Fitting a nanobody to a putative acetyltransferase from Bdellovibrio

A surface that mixes greasy and polar groups poses an awkward chemical problem. A binder gains by covering the greasy ones, but pays for any polar group it strips of water and leaves without a partner. The site on this putative acetyltransferase from Bdellovibrio was such a surface, mostly helix and loop, with leucines, prolines and a phenylalanine set among serines and charged side chains.

The target sequence: MKVENRLNDKFVLAIPGAGEGVLSYRRGRNNALDLYSTVVPEAARGQNLGDKLVRAALDFAKQEGVKVIPTCPYVAHWFSKHPEESGMLL

The starting binder, a nanobody of 116 residues: QLQLVESGGGLVQAGGSMRLSCAASGSISGYIMGWHRQAPGKQRELVAAISDDGTFPDDSVKGRFTISRDNTKNTVYLQMNSLKVEDTAVYYCARIGFGYGRRMYWGQGTQVTVSS

A model of the two together, with the target as the first chain:
Amino acid sequence: MKVENRLNDKFVLAIPGAGEGVLSYRRGRNNALDLYSTVVPEAARGQNLGDKLVRAALDFAKQEGVKVIPTCPYVAHWFSKHPEESGMLL
Amino acid sequence: QLQLVESGGGLVQAGGSMRLSCAASGSISGYIMGWHRQAPGKQRELVAAISDDGTFPDDSVKGRFTISRDNTKNTVYLQMNSLKVEDTAVYYCARIGFGYGRRMYWGQGTQVTVSS
Repeated sequence: MKVENRLNDKFVLAIPGAGEGVLSYRRGRNNALDLYSTVVPEAARGQNLGDKLVRAALDFAKQEGVKVIPTCPYVAHWFSKHPEESGMLL
Repeated sequence: QLQLVESGGGLVQAGGSMRLSCAASGSISGYIMGWHRQAPGKQRELVAAISDDGTFPDDSVKGRFTISRDNTKNTVYLQMNSLKVEDTAVYYCARIGFGYGRRMYWGQGTQVTVSS
């Protein structure tokens, strides 16, 4: 399954039969990706959808040469577990 | 308001060593701490991070730089060995904020200049 980036709106990952995970974003200071909301369907829990969504957002930020803002508590917690990616924080 | 103050920067010849220190005005225990650097014309990049679970050097400095900390002194260190001209940058200490209401805290930076 591949994460779709609906530009300047959200990253979406659909799992057939389990619904879709969504990581919503907007542009913030210094054109950073402000990752402000994460929703993962209960039926898809345990499939690492949140991790896949965050990693897709980081890959996009790297391609654009911008940083991210972990406004969403899920994203902030994700960074607390992945200190190696903290260079991407604004 | 947390303050982070870097020291130990300066001029060093390529192949040399230098140790940076970062003194925090408050507790660093339980936080992720980091050293970042910014070279002229480039974006700020992570050099190394440290958490309670271990150290996380960037691939560009792995084997040459070592991050450490002393939570009782609220101090973070960066030992830099085998320095290269491309290591020339302003080095910033950071306390990395996660979760609700948290933010990044940055020091003012210390210049490291590596001459060939």

Residues are numbered sequentially along each chain, without an antibody numbering scheme. Every structure and binding outcome here was predicted by computer, and none was measured. Each variant was built on the best design so far and compared with it.

With F56->A in the binder's CDR2, the target was predicted to find it a looser partner. The mutation cut an aromatic ring back to a methyl group. Neither the starting design nor the variant could be placed reliably on the target, so no particular contact could be blamed.

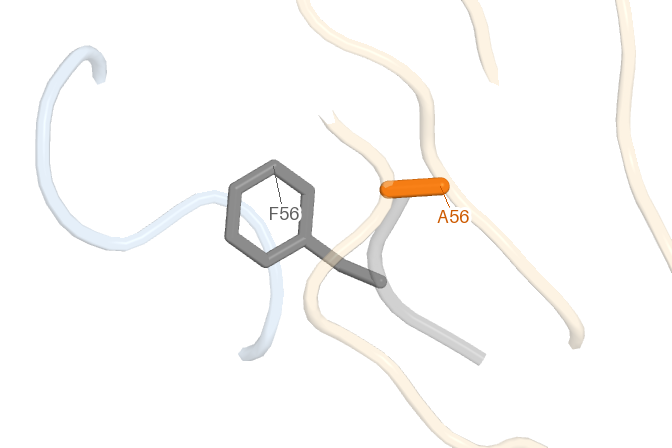
F56->A, with the old binder laid onto the new pose, the old side chain gray and the new one orange; target residues, blue in close-ups, are too distant to be drawn here. The close-ups each come from a single predicted structure, whose polar contacts are dashed; the text counts only contacts that most of the models share.

The F98->W variant was a weaker predicted binder than the starting design. Tryptophan kept this CDR3 position aromatic while adding bulk and a ring NH. It may have been too large, but the pose remained uncertain.

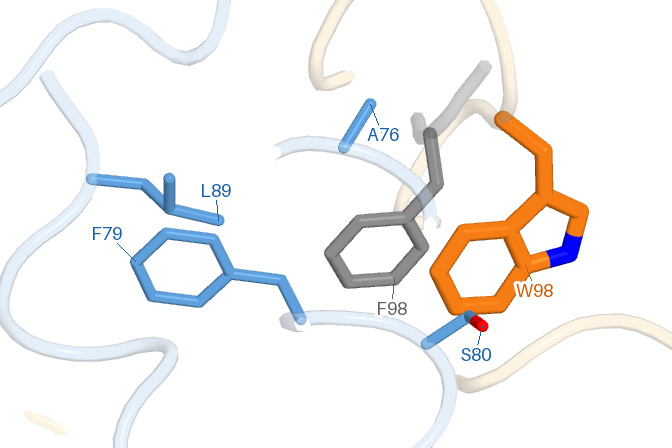
F98->W beside target A76, F79, S80 and L89.

For M104->D, also in CDR3, computed binding deteriorated. A flexible, greasy side chain became a short, charged one that is costly to bury, although there was no dependable pose to show whether this was the cause.

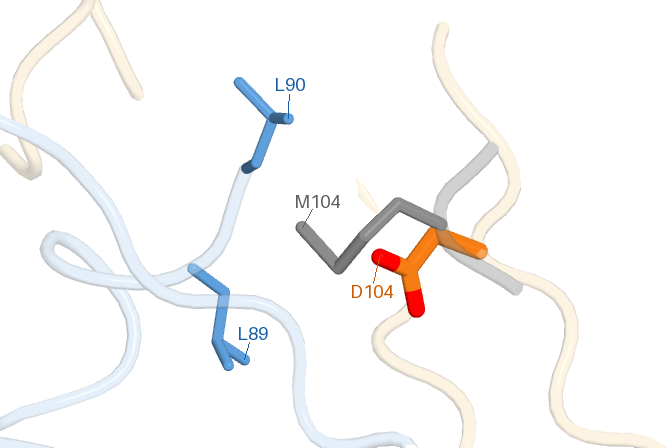
M104->D beside target L89 and L90.

Putting A49->S into CDR2 gave the target a looser partner in the prediction. Serine added only a hydroxyl group, and with the binder's placement still unsettled, contacts offered no explanation.

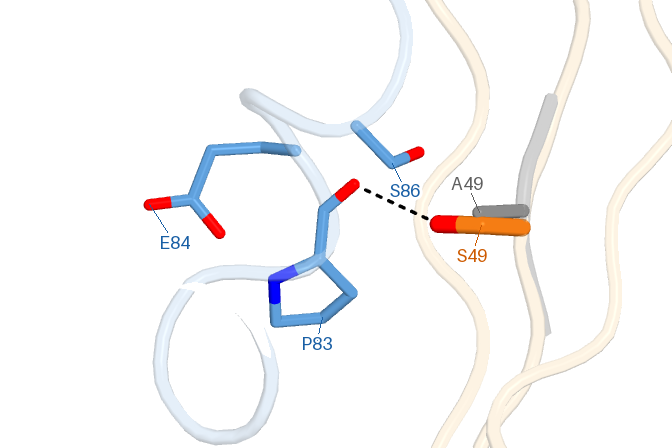
A49->S beside target P83, E84 and S86.

The variant combining S51->W in CDR2 with F98->L in CDR3 was expected to bind more weakly than the starting design. One loop gained a large ring while the other lost one. The two effects could not be separated, and the pose was again unreliable.

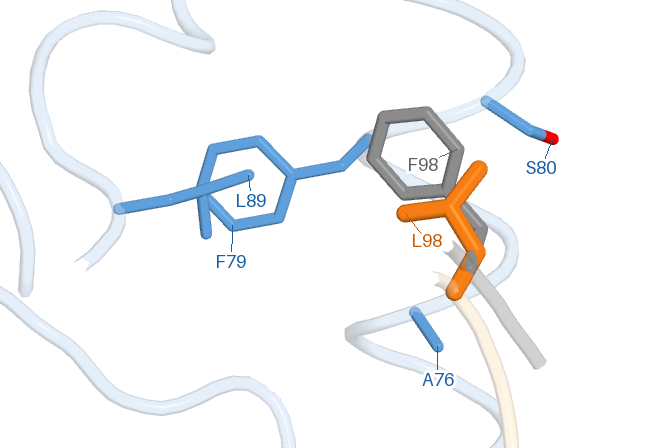
F98->L beside target A76, F79, S80 and L89.

With I32->V in CDR1, predicted binding held about steady. Valine kept the branched hydrocarbon character with one carbon fewer, and the placement remained ambiguous. None of the mutations up to this point was carried forward.

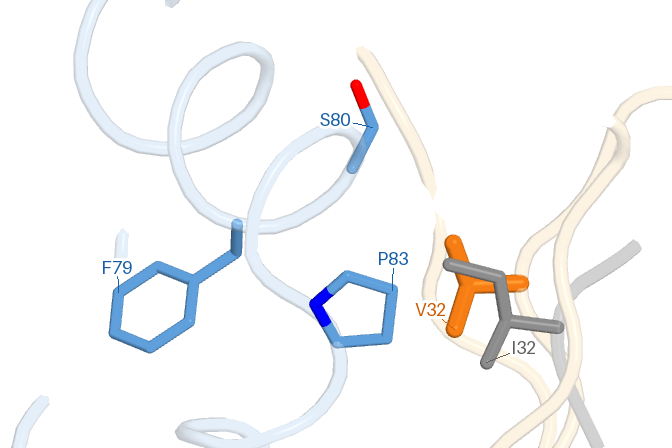
I32->V beside target F79, S80 and P83.

When S51->N and F56->Y went into CDR2 together, the target was predicted to find the binder a far tighter partner. The complex now had a well-defined pose. Binder Y56 lay against target P83 and E84, while binder N51 only grazed that proline. Aromatic rings suit proline because they offer a flat face to its ring hydrogens. Still, the mutations arrived together, so neither could take the credit alone. Both were kept in the new best design so far.

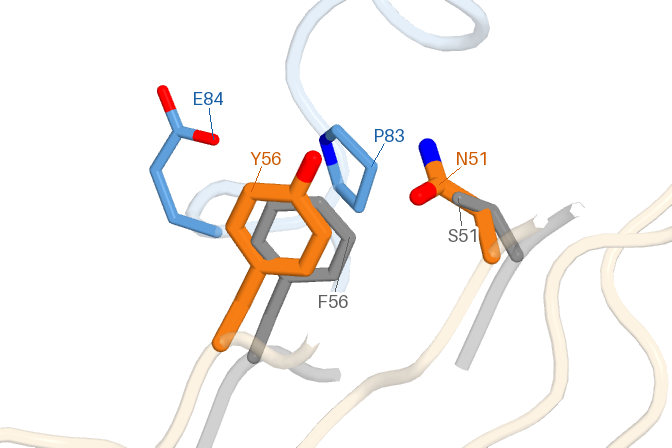
F56->Y and S51->N beside target P83 and E84.

The variant with I32->L and F98->L was a far weaker predicted binder than this new design. Beforehand, binder I32 had touched target S80 and P83, and binder F98 had rested on target A76, F79 and S80, all in the helical part of the site. Afterward, the binder had no clear placement. Both replacements were hydrophobic, which suggested that shape mattered at one or both positions.

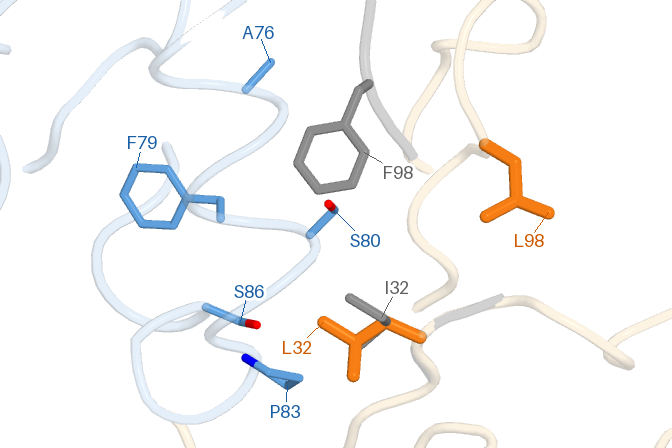
I32->L and F98->L, laid onto the earlier design's pose, beside target A76, F79, S80, P83 and S86.

With Y56->L, computed binding deteriorated sharply. The tyrosine had covered target P83 and E84, whereas the leucine variant could not be positioned with confidence. A branched side chain was probably a poor substitute for a flat ring against the proline, a reading that also fitted the earlier alanine result.

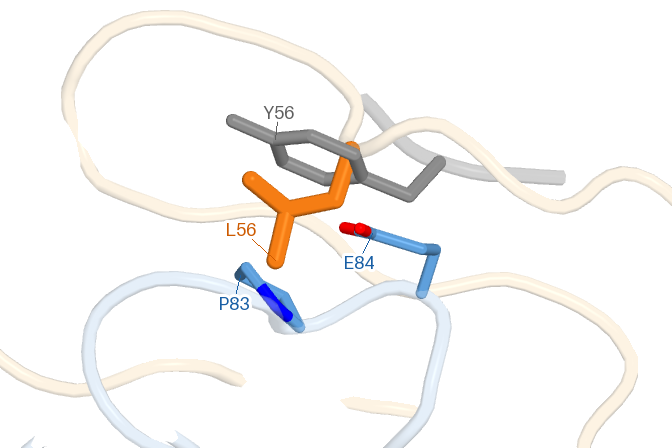
Y56->L, laid onto the earlier design's pose, beside target P83 and E84.

Introducing F98->N left the target with a far looser predicted partner. The ring that had met target A76, F79 and S80 became a small polar amide, and the pose turned uncertain. The target's alanine and phenylalanine presumably offered an amide little in return for shedding its water.

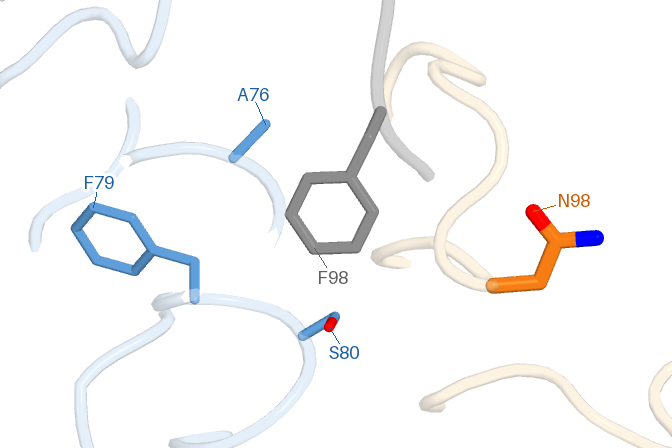
F98->N, laid onto the earlier design's pose, beside target A76, F79 and S80.

The R103->E variant was predicted to be a stronger binder than the best design so far. Neither side chain at this CDR3 position kept up a contact with the target, but the neighboring binder R102 gained a hydrogen bond to the backbone of target L90. The benefit therefore looked indirect: reversing one of two adjacent positive charges may have changed how the loop sat. E103 was carried forward.

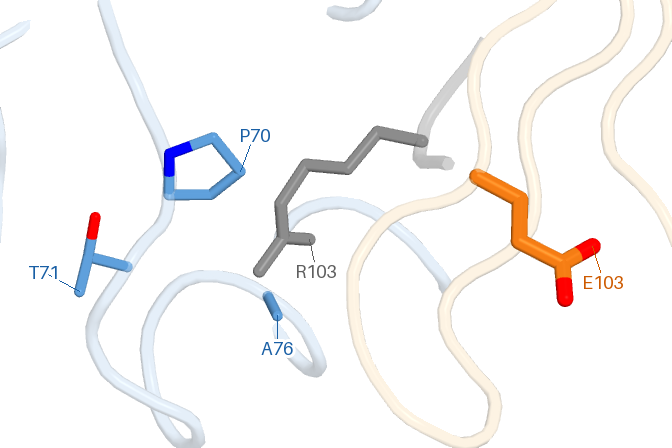
R103->E with target P70, T71 and A76.

With R102->F, next door in CDR3, predicted binding improved again. The arginine had leaned on target P70 and made the hydrogen bond to target L90. Phenylalanine gave up that bond, kept the proline contact and also reached target L89, while binder M104 lost touch with target L90. Covering a proline and a leucine with one nonpolar ring apparently outweighed those losses. F102 joined the best design so far.

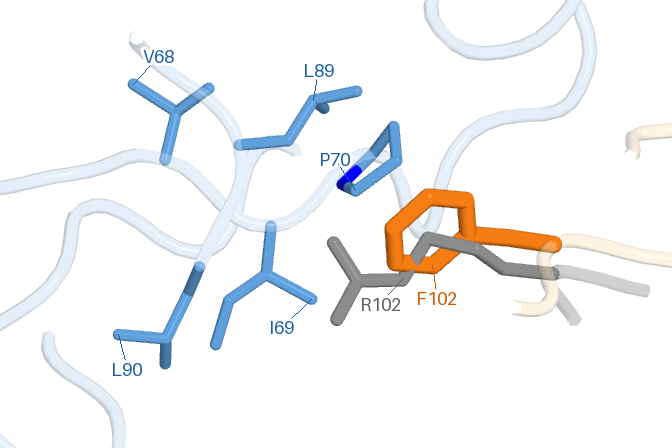
R102->F beside target V68, I69, P70, L89 and L90.

Once I32->A was built into this binder, the target was expected to find it a much looser partner. Isoleucine had rested on target P83, whereas alanine touched target S80. Elsewhere, binder N51 gained a hydrogen bond to the backbone of target S80, and binder I96 met target S86. However, binder Q43 lost its packing against target G65, as did binder F98 against target F79. Shrinking this CDR1 side chain seemed to shift the wider interface, and the new contacts did not appear to compensate.

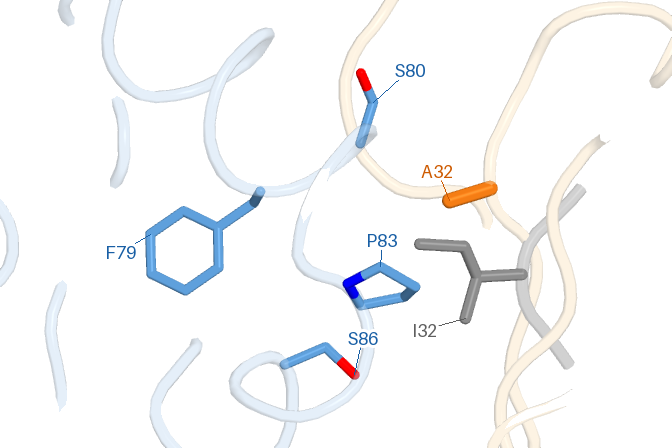
I32->A beside target F79, S80, P83 and S86.

The I32->L variant was little different from the best design so far in predicted binding. Leucine still reached target P83, although contacts lapsed between binder A49 and target P83 and between binder Y56 and target E84. Together with the valine and alanine results, this suggested that the position needed some hydrocarbon bulk but tolerated different shapes. It also pointed to F98->L as the likelier cause of the drop when the two were paired, albeit in an earlier design. I32 stayed.

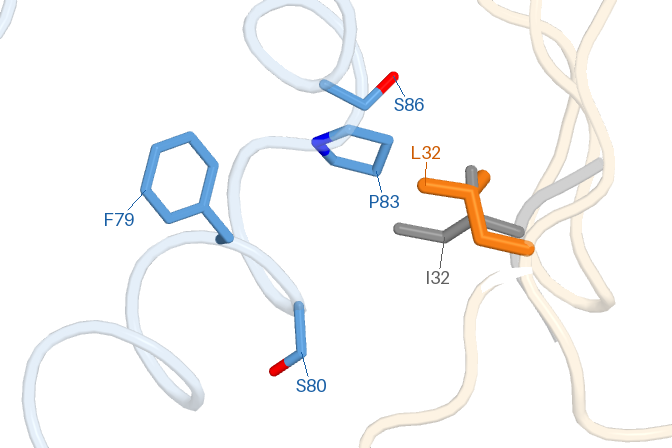
I32->L beside target F79, S80, P83 and S86.

With Y56->F, modelled binding held roughly steady. Phenylalanine covered target P83 and E84 just as tyrosine had, so the ring appeared to matter more than the hydroxyl. This raised the possibility that S51->N had contributed to the earlier jump despite its slight contact, though that mutation was never tested alone and CDR3 had since changed. Y56 was retained.

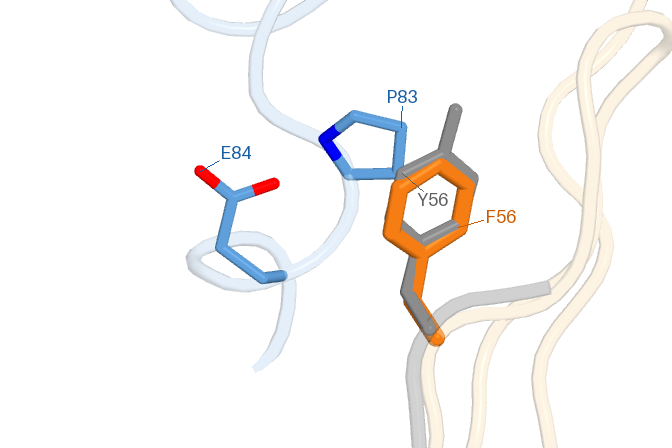
Y56->F beside target P83 and E84.

Adding F98->H and F102->Y together gave the target a far looser partner in the prediction. Binder H98 made no lasting contact where phenylalanine had met target A76, F79 and S80. Binder Y102 stayed against target P70 and L89 and added a hydrogen bond to the backbone of target L90. The contacts cast suspicion on the smaller, more polar histidine, but neither mutation was isolated, and neither was kept.

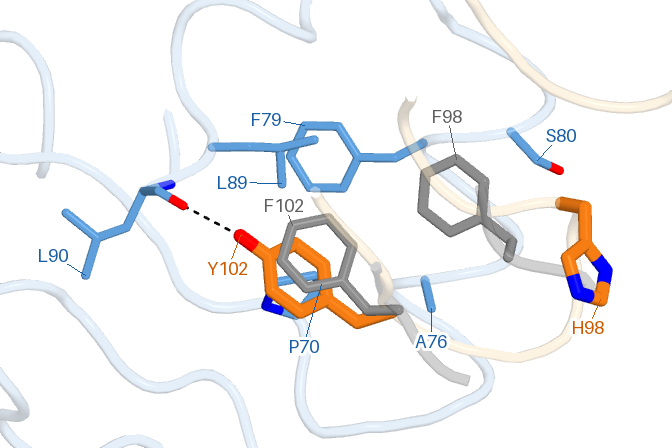
F102->Y and F98->H with target P70, A76, F79, S80, L89 and L90.

The best design overall carried S51->N, F56->Y, R102->F and R103->E. It had a confidently modelled interface and was predicted to bind far better than the start.

Its sequence: QLQLVESGGGLVQAGGSMRLSCAASGSISGYIMGWHRQAPGKQRELVAAINDDGTYPDDSVKGRFTISRDNTKNTVYLQMNSLKVEDTAVYYCARIGFGYGFEMYWGQGTQVTVSS

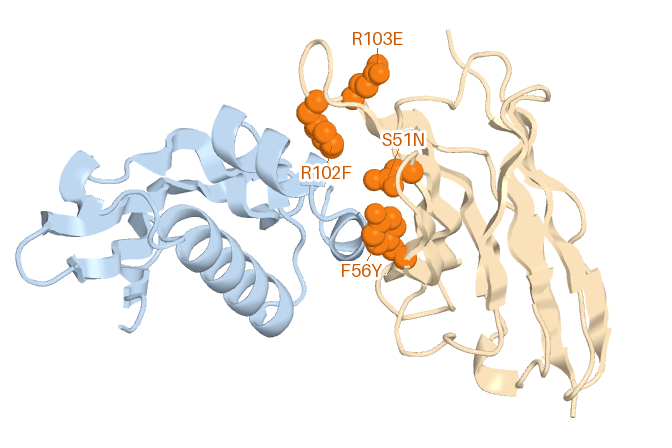
The final complex, with the target pale blue, the binder pale orange and the side chains that differ from the start as orange spheres.

For this target, the predictions favored three aromatic rings on the binder: tyrosine or phenylalanine at 56 against target P83 and E84, phenylalanine at 98 against target A76, F79 and S80, and phenylalanine at 102 across target P70 and L89. They also favored a medium-sized hydrophobic side chain at binder position 32, beside target P83, and glutamate over arginine at binder position 103. Binder N51 belonged to the favored combination, with its own contribution unresolved.

Around these, binder A49 touched target P83, and binder I96 and M104 gathered on target L89. The framework took part too. Binder L46 lay against target E84, and binder Q43 hydrogen bonded to the backbone of target G65. Binder R44 made hydrogen bonds involving backbone atoms with target K67 and L89, despite sitting near that lysine's like charge.

The predictions argued most strongly against removing the ring at binder position 56, putting a small polar group at 98 or shrinking 32 to alanine. Every variant that replaced binder F98 fared worse, even with tryptophan. Serine at binder position 49 and aspartate at 104 were also disfavored, though tried only in the starting design. Overall, the predictions favored well-fitted nonpolar contact, and an extra hydrogen bond did not rescue the variants that lost it.